The target is the NIL domain-containing protein from Chloroflexota.

Target sequence: MEQTIQRRVKLIYPPSLIDEPLLYRLIQRFGLMVNIRRAHVEATEAWLVVDLEGPSERVEEGLAWMQKQGVLVEMVEQ

Starting antibody Fv, numbered sequentially along each of its heavy and light chains: VH: QVQLVQSGAEVKKPGASVKVSCKASGYTFGQNADHWVRQAPGQGLEWMGRIFLEIDFTKYAPRLQDRVTMTRDTSTSTVYMELSSLRSEDTAVYYCAREDFRLNKMYWGQGTTVTVSS VL: DVVMTQSPLSLPVTLGQPASISCKSSQSLDDDDLDDYLHWFQQRPGQSPRRLIYKVSHRDSGVPDRFSGSGSGTDFTLKISRVEAEDVGVYYCMQDDFSRATFGQGTRLEIK

A model of the two together, with the target as the first chain:
Amino acid sequence: MEQTIQRRVKLIYPPSLIDEPLLYRLIQRFGLMVNIRRAHVEATEAWLVVDLEGPSERVEEGLAWMQKQGVLVEMVEQ
Amino acid sequence: QVQLVQSGAEVKKPGASVKVSCKASGYTFGQNADHWVRQAPGQGLEWMGRIFLEIDFTKYAPRLQDRVTMTRDTSTSTVYMELSSLRSEDTAVYYCAREDFRLNKMYWGQGTTVTVSS
Amino acid sequence: DVVMTQSPLSLPVTLGQPASISCKSSQSLDDDDLDDYLHWFQQRPGQSPRRLIYKVSHRDSGVPDRFSGSGSGTDFTLKISRVEAEDVGVYYCMQDDFSRATFGQGTRLEIK
Repeated sequence: MEQTIQRRVKLIYPPSLIDEPLLYRLIQRFGLMVNIRRAHVEATEAWLVVDLEGPSERVEEGLAWMQKQGVLVEMVEQ
Repeated sequence: QVQLVQSGAEVKKPGASVKVSCKASGYTFGQNADHWVRQAPGQGLEWMGRIFLEIDFTKYAPRLQDRVTMTRDTSTSTVYMELSSLRSEDTAVYYCAREDFRLNKMYWGQGTTVTVSS
Repeated sequence: DVVMTQSPLSLPVTLGQPASISCKSSQSLDDDDLDDYLHWFQQRPGQSPRRLIYKVSHRDSGVPDRFSGSGSGTDFTLKISRVEAEDVGVYYCMQDDFSRATFGQGTRLEIK
């Protein structure tokens, strides 16, 4: 039985992905709840701090999926 | 300029364990995953597992998941693969590989021969 | 579990002629608009493997443009437009998603 976890991460977008709906795809593909805590989005620079909530393996798979897209994922301490 | 250097050849008896190291030198940007791949004599490549270094997320091939452990030591830029309860069919060359997701590059170690014989 | 099936398993080719290697997956590898999870590897005799093609069709740096990849869904192809002596070796496809990975059984390319 997978427990629901919450993980806070900073997602730093490469410029080529700023216009891509990555959060939408993350939610749809992995069934995660996403809560945006902080955001900085400009034409050539974007990062988000989000809380991801869901089964632990799905959260980890979603973060791995983001990394494979080229998004820099930093764990935020809690 | 990234180089992966693996530990030397090992000869083991059935039932023992082996721990192979893979040390990276040089600079990589962004975030990486390290793979382990083995190849038995005259056979194809078999993926053993992968560790995502930044998020510490590890997955193993289902056939090996009860016997394989992958760990890392970030202070020495070294990744380890340990395979326990060795059998003769584990005789193979073991490769480490590092995937850099920002550069879209993949680097390979030289391979480590592990021989399991009585 | 995703099973990757290559054909042919042995491919003798005349020097300078084209070669084509097929890879079929047991499950679709493309269910969004970003990229497929299919890659191609080469292993020359006595050497470590190297990646040739990532995400179906992107050549790794330093890979000659005579190598090309194509396909989608379950069917993928690696093509060599003009085989050279240095191309002798075994070619593997691999699916590699965010979770697990699987190699095909390999295709041995030889010069006739």

All structures and changes in binding described here are computed predictions, not measurements.

## Trial 1: heavy 31, light 33

With heavy Gln31Asn and light Asp33Trp, the modelled interaction gets stronger, and this design becomes the current lead. Light Asp33, in CDR-L1, only grazes target Arg25, whereas tryptophan lies against target Arg25, Gln28 and Arg29 and forms a backbone hydrogen bond to Trp65. In CDR-H1, heavy Asn31 preserves the hydrogen bonds to target Gln67 and the Val73 backbone. The broad indole plausibly outweighs losses such as the salt bridge from light Asp32 to target Arg29, though either substitution may contribute.

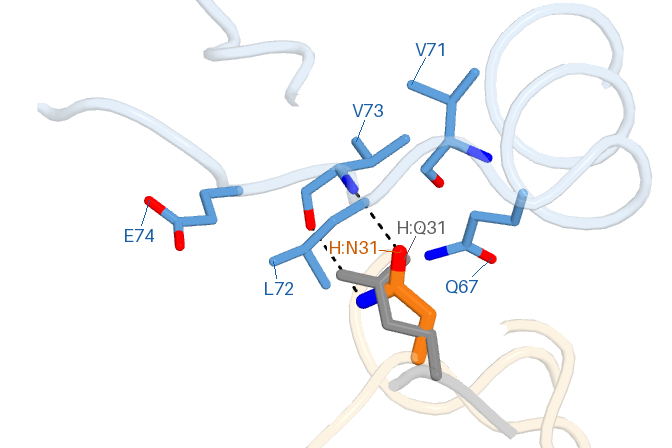
Heavy Gln31Asn near target Gln67, Leu72 and Val73, with the old side chain gray, the new one orange and target residues blue. The close-ups each come from a single predicted structure, whose polar contacts are dashed; the text counts only contacts that most of the models share.

## Trial 2: heavy 101, light 98

Heavy Phe101Arg and light Phe98Met make the modelled interaction much weaker. In the current lead, heavy Phe101 in CDR-H3 rests on target Gln67 and Lys68, while light Phe98 in CDR-L3 nestles among target Arg29, Phe30, Glu61, Ala64 and Trp65. The variant cannot be placed reliably, so its contacts are unknown. Losing both rings could be costly, as could a positive charge beside target Lys68.

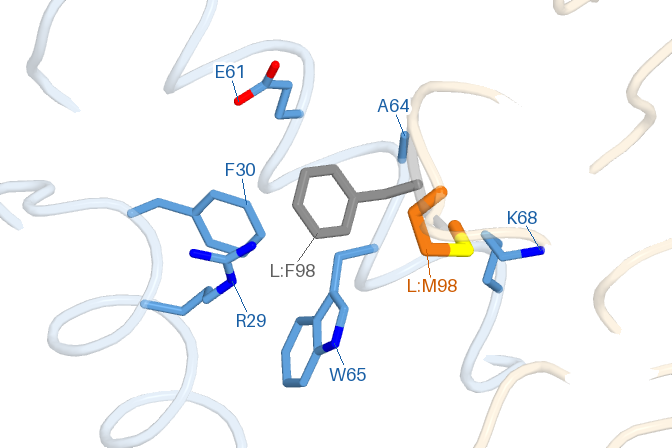
Light Phe98Met, laid onto the earlier pose, with target Phe30, Ala64 and Trp65.

## Trial 3: heavy 52 and 57

A variant carrying heavy Phe52Tyr and Phe57Val, both in CDR-H2, is predicted to bind more weakly. Heavy Tyr52 keeps target Ala64 but loses Lys68. Heavy Val57 reaches only target Glu60, where phenylalanine also covers Glu61 and Ala64, and heavy Lys59 loses its salt bridge to target Glu57. Thinner packing along this helix is a likely cause.

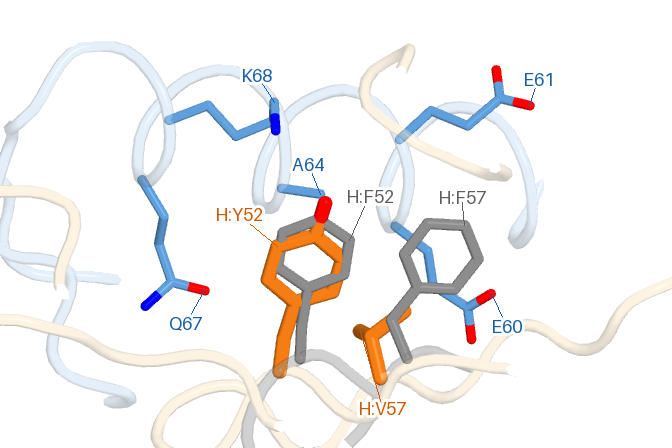
Heavy Phe52Tyr and Phe57Val with target Glu60, Glu61, Ala64 and Lys68.

## Trial 4: heavy 101, light 33

Heavy Phe101Tyr comes with the reversion light Trp33Asp, and the modelled interaction gets weaker. Tyrosine sits on target Gln67 and Lys68 just as phenylalanine does. Aspartate, however, trades tryptophan's packing and backbone hydrogen bond for a glancing contact with target Arg25, which makes the light substitution the likelier cause.

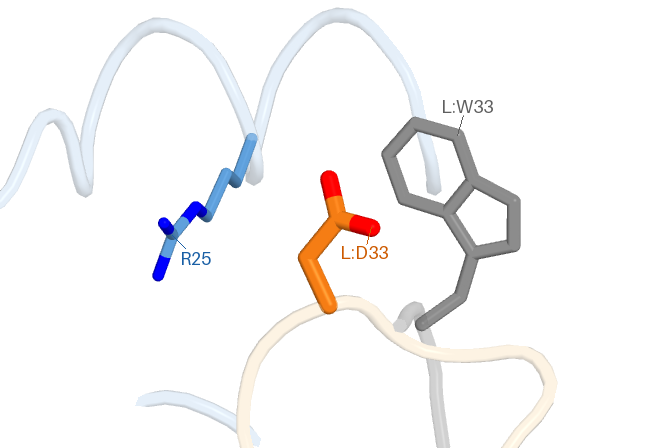
Light Trp33Asp near target Arg25, with the old binder laid onto the new pose.

## Trial 5: heavy 101, light 99

Combining heavy Phe101Gln with light Ser99His gives a design predicted to bind far more weakly. No dependable structure emerges. Flexible, polar glutamine may be a poor replacement for the flat ring against target Gln67 and Lys68. Light Ser99 hardly meets target Glu61, so it has little contact to lose, but a bulkier histidine could crowd the site.

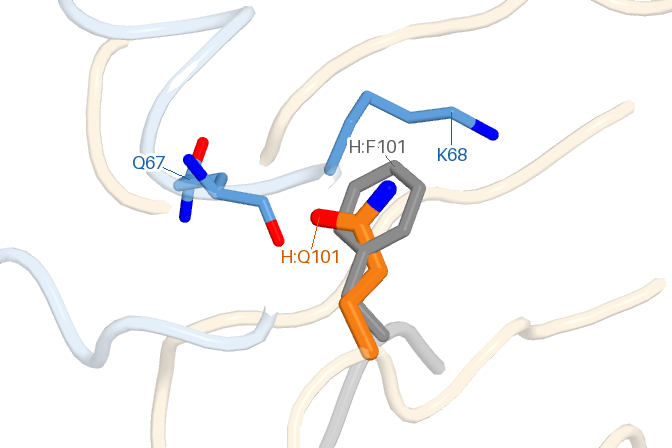
Heavy Phe101Gln beside target Gln67 and Lys68.

## Trial 6: heavy 101 and 102

After heavy Phe101Arg and Arg102Asn, the modelled interaction is much weaker. In the current lead these neighbours cover target Gln67, Lys68 and Gly70; in the variant their placement is uncertain. The loop's net charge is unchanged, suggesting that the lost ring or the position of the charge matters more than the total.

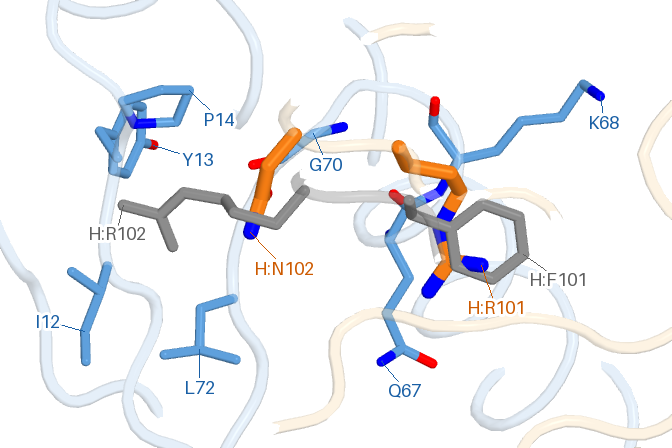
Heavy Phe101Arg and Arg102Asn with target Gln67, Lys68 and Gly70.

## Trial 7: heavy 31 and 101

Heavy Asn31Asp and Phe101Asn weaken the modelled interaction sharply, again leaving no trustworthy pose. Heavy Asn31 hydrogen-bonds to target Gln67 and the Val73 backbone, and aspartate has a similar shape but lacks the amide's hydrogen-bond donor. Removal of the ring at heavy 101 is shared with trials 2, 5 and 6, making it the main suspect, though it is not tested alone.

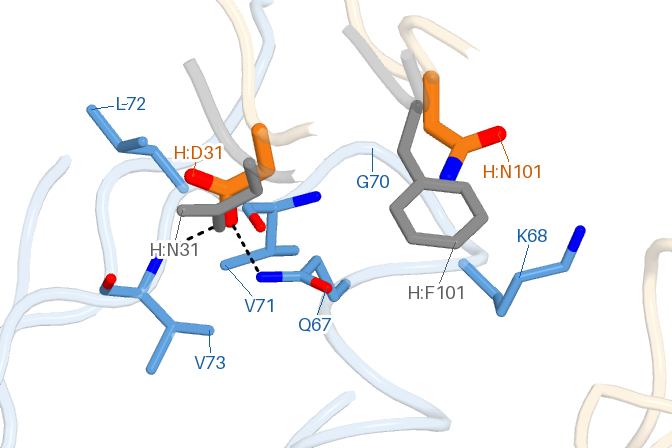
Heavy Asn31Asp and Phe101Asn with target Gln67, Lys68 and Val73.

## Trial 8: heavy 57, light 97

Heavy Phe57Tyr and light Asp97Arg leave predicted binding about the same, so the current lead stays. Tyrosine retains the ring's packing and adds a hydrogen bond to target Glu61. Light 97, previously just brushing target Lys68, gains a backbone hydrogen bond to target Arg29 but brings like charges together. Light Phe98 also loses target Phe30, Glu61 and Trp65, so gains and losses may cancel.

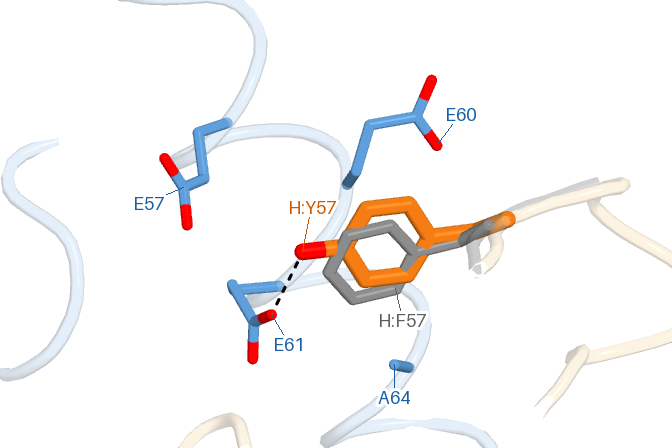
Heavy Phe57Tyr with target Glu60, Glu61 and Ala64.

## Trial 9: heavy 31, light 98

The modelled interaction gets weaker with heavy Asn31His and light Phe98Tyr. Histidine still touches target Leu72 but forfeits the hydrogen bonds to Gln67 and the Val73 backbone. Tyrosine gains a hydrogen bond to target Arg29 while losing Ala64. The new polar contact apparently does not repay those losses.

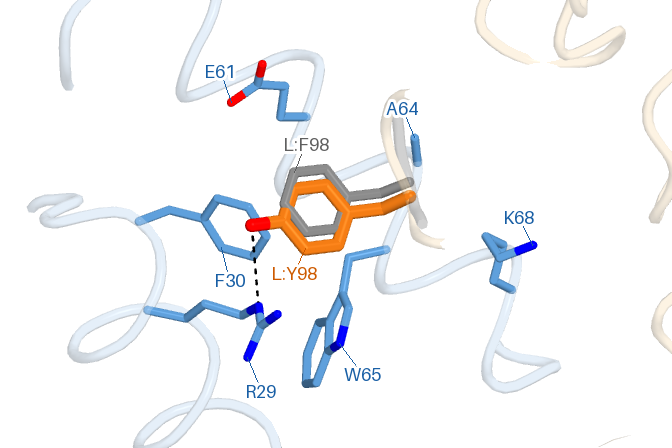
Light Phe98Tyr among target Arg29, Phe30, Ala64 and Trp65.

## Trial 10: heavy 102, light 33

With heavy Arg102Phe and light Trp33Asp, the antibody is predicted to bind more weakly. Heavy 102 moves its contact from target Gly70 to Leu72, a reasonable partner for a hydrophobic ring. Light Asp33 now forms a salt bridge with target Arg25 but misses Gln28, Arg29 and Trp65. Together with trial 4, this suggests that aspartate is a poor exchange for the indole, even when its charge is paired.

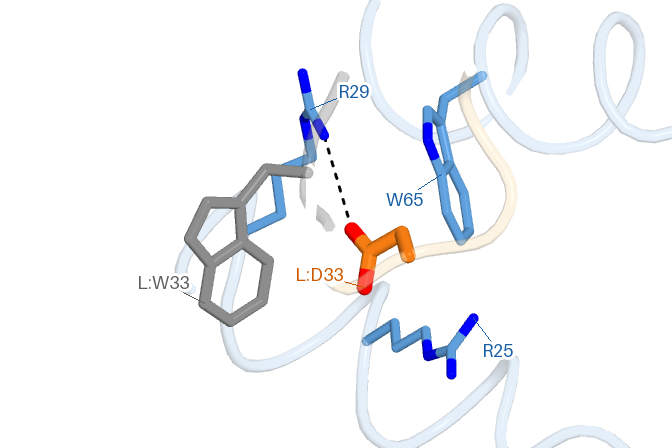
Light Trp33Asp with target Arg25, Arg29 and Trp65, the old binder laid onto the new pose.

## Trial 11: heavy 54 and 102

Heavy Glu54Leu and Arg102Tyr yield a design predicted to bind more tightly, and both pass into the current lead. Where arginine meets target Gly70, tyrosine lies against Pro14 and Leu72, whose nonpolar surfaces suit an aromatic ring. Heavy 54 remains marginal, skimming target Met75. Tyrosine looks the likelier contributor, but other contacts also shift, including a new backbone hydrogen bond from heavy Asp56 to target Glu60.

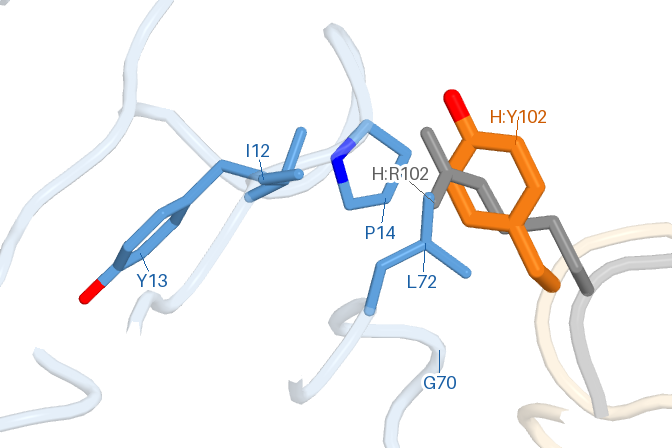
Heavy Arg102Tyr with target Pro14, Gly70 and Leu72.

## Trial 12: heavy 57 and 101

When heavy Phe57Val joins heavy Phe101Tyr, the modelled interaction gets stronger, and the current lead takes both. Valine reaches target Glu60 as well as the Glu61 and Ala64 that phenylalanine covers, and heavy Lys59 gains a salt bridge to target Glu61. Tyrosine keeps the ring on target Gln67 and Lys68, and heavy Arg50 now also rests against that lysine. These substitutions appear in the setbacks of trials 3 and 4, so a pair's outcome need not describe each member.

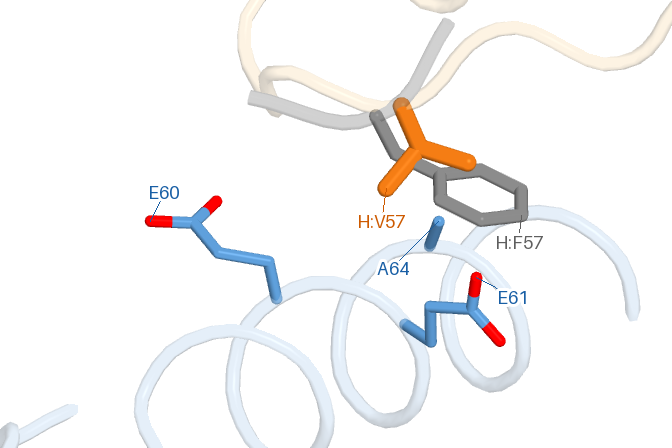
Heavy Phe57Val with target Glu60, Glu61 and Ala64.

## Trial 13: light 33 and 98

Light Trp33Tyr and Phe98Asp make predicted binding far weaker. Aspartate forms a salt bridge with target Arg29 and keeps Phe30, but gives up Glu61, Ala64 and Trp65. Tyrosine finds no lasting contact to replace tryptophan's hold on target Gln28 and Arg29. A small, charged side chain at light 98 probably suits its partly hydrophobic site poorly.

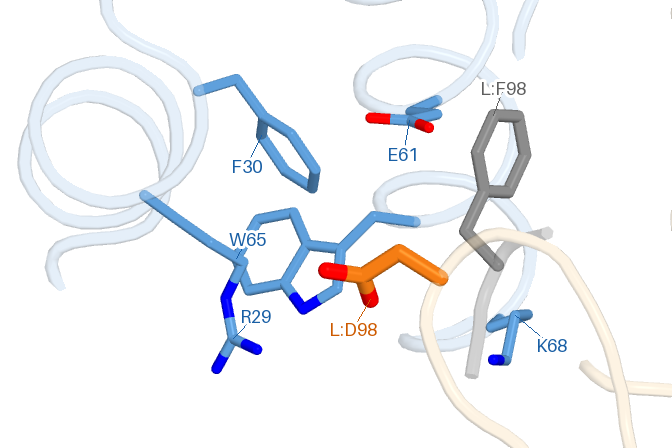
Light Phe98Asp with target Arg29, Phe30 and Trp65, the old binder laid onto the new pose.

## Trial 14: heavy 30, light 33

The modelled interaction is essentially unchanged by heavy Gly30Leu and light Trp33Tyr, and neither is kept. Leucine only brushes target Gln67, losing glycine's backbone hydrogen bond to it. Tyrosine preserves the packing on target Gln28 and Arg29 without the backbone bond to Trp65, so a smaller aromatic ring seems able to serve here.

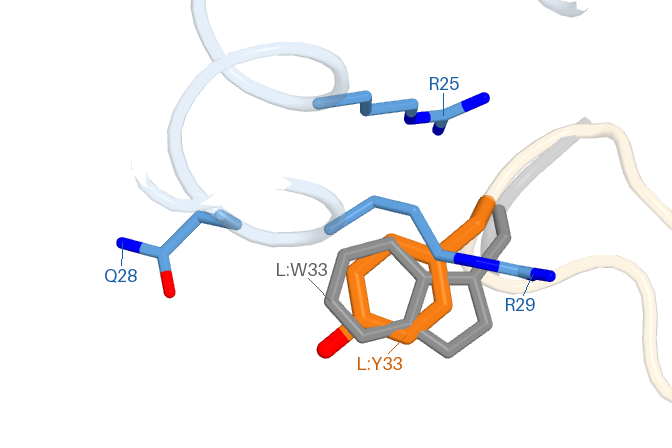
Light Trp33Tyr with target Arg25, Gln28 and Arg29.

## Trial 15: light 33 and 97

Pairing light Trp33Tyr with light Asp97Gly greatly weakens the modelled interaction. Tyrosine shifts from tryptophan's site to target Tyr24 and Arg25. Glycine swaps a faint contact with target Lys68 for a backbone hydrogen bond to Arg29. Farther away, heavy Arg50, Ile55 and Val57 lose packing on target Lys68, Glu60 and Glu61, respectively. Since trial 14 tolerates the tyrosine, glycine may be loosening CDR-L3 and disturbing the overall fit.

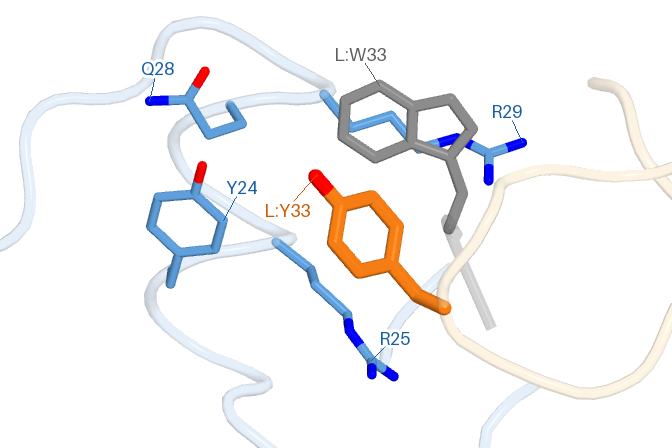
Light Trp33Tyr with target Tyr24, Arg25, Gln28 and Arg29.

## Trial 16: light 33 and 37

Light Trp33Tyr and Tyr37Asp leave predicted binding roughly level, and the current lead stands. Light Tyr33 only skims target Arg25, Gln28 and Trp65. Light 37, formerly in faint contact with target Gln69, now forms a salt bridge to Lys68. That charge pair may compensate for the loss of tryptophan's packing.

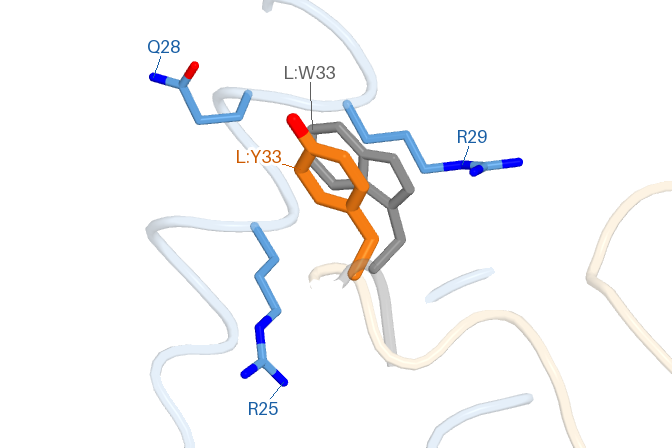
Light Trp33Tyr near target Arg25, Gln28 and Arg29.

## Trial 17: light 32 and 34

A design with light Asp32Glu and Leu34Gly is predicted to bind much more weakly. In the current lead, light Asp32 makes a backbone hydrogen bond to target Arg25, while light Leu34 leans on that arginine and makes a backbone bond to target Gln69. Neither replacement holds a stable contact, and the heavy-chain packing lost in trial 15 disappears again. Glycine's flexibility may unsettle CDR-L1.

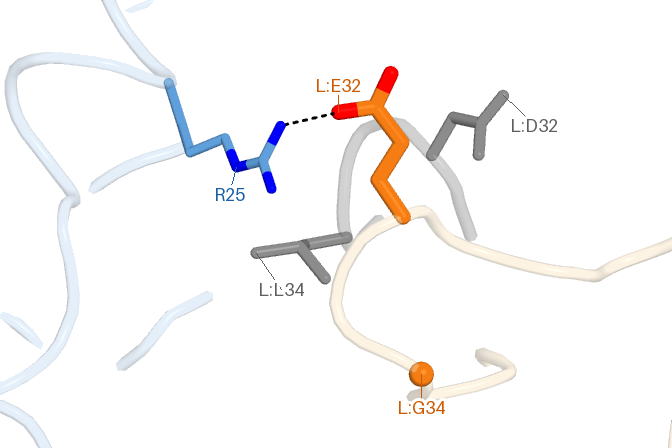
Light Asp32Glu and Leu34Gly near target Arg25, with the old binder laid onto the new pose.

## Trial 18: light 32 and 34

Predicted binding holds about steady with light Asp32Trp and Leu34Gln, and neither is adopted. Tryptophan keeps the backbone bond to target Arg25 and spreads over Pro21, Tyr24 and Arg25. Glutamine replaces leucine's contacts with a backbone bond to target Arg29. Neighbouring light Trp33 gains target Tyr24 but loses Arg29 and Trp65, so the loop seems to exchange one set of contacts for an equivalent one.

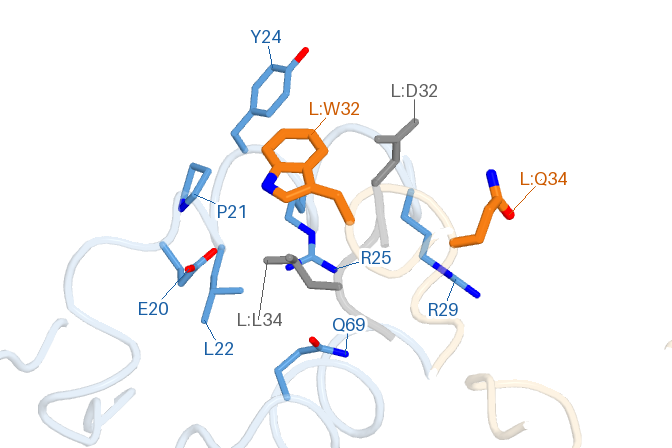
Light Asp32Trp and Leu34Gln with target Pro21, Tyr24, Arg25 and Arg29.

## What the target wants

The best design overall comes from trial 12: VH: QVQLVQSGAEVKKPGASVKVSCKASGYTFGNNADHWVRQAPGQGLEWMGRIFLLIDVTKYAPRLQDRVTMTRDTSTSTVYMELSSLRSEDTAVYYCAREDYYLNKMYWGQGTTVTVSS VL: DVVMTQSPLSLPVTLGQPASISCKSSQSLDDDWLDDYLHWFQQRPGQSPRRLIYKVSHRDSGVPDRFSGSGSGTDFTLKISRVEAEDVGVYYCMQDDFSRATFGQGTRLEIK

It carries heavy Gln31Asn, Glu54Leu, Phe57Val, Phe101Tyr and Arg102Tyr, plus light Asp33Trp. Its interface is modelled with confidence, and it is predicted to bind far more tightly than the starting antibody.

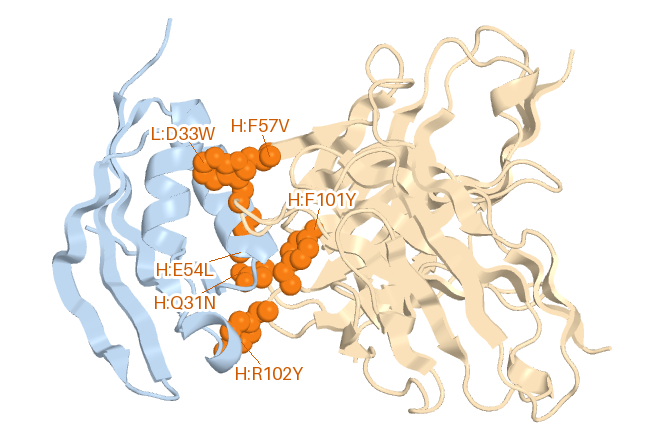
The final complex, with the target pale blue, the binder pale orange and side chains that differ from the start as orange spheres.

The predictions favor aromatic side chains at the main packing sites, although paired substitutions make each assignment an inference. Heavy 101 takes phenylalanine or tyrosine against target Gln67 and Lys68, and heavy 102 suits tyrosine against target Pro14 and Leu72. Light 98 favors phenylalanine among target Phe30, Ala64 and Trp65. Light 33 favors tryptophan over target Gln28 and Arg29, with tyrosine tolerated in some combinations.

Around these rings, the favored design has a small amide at heavy 31 for the target backbone at Val71 and Val73, and nonpolar residues at heavy 52, 55 and 57 around target Ala64. Heavy Lys59, light Asp35 and light Asp96 complement the charges of target Glu61, Arg29 and Lys68, respectively.

The predictions disfavor designs with a polar, non-aromatic residue at heavy 101, aspartate at light 33, methionine, tyrosine or aspartate at light 98, or glycine at light 34 or 97. They generally favor keeping broad packing over trading it for a new salt bridge or hydrogen bond.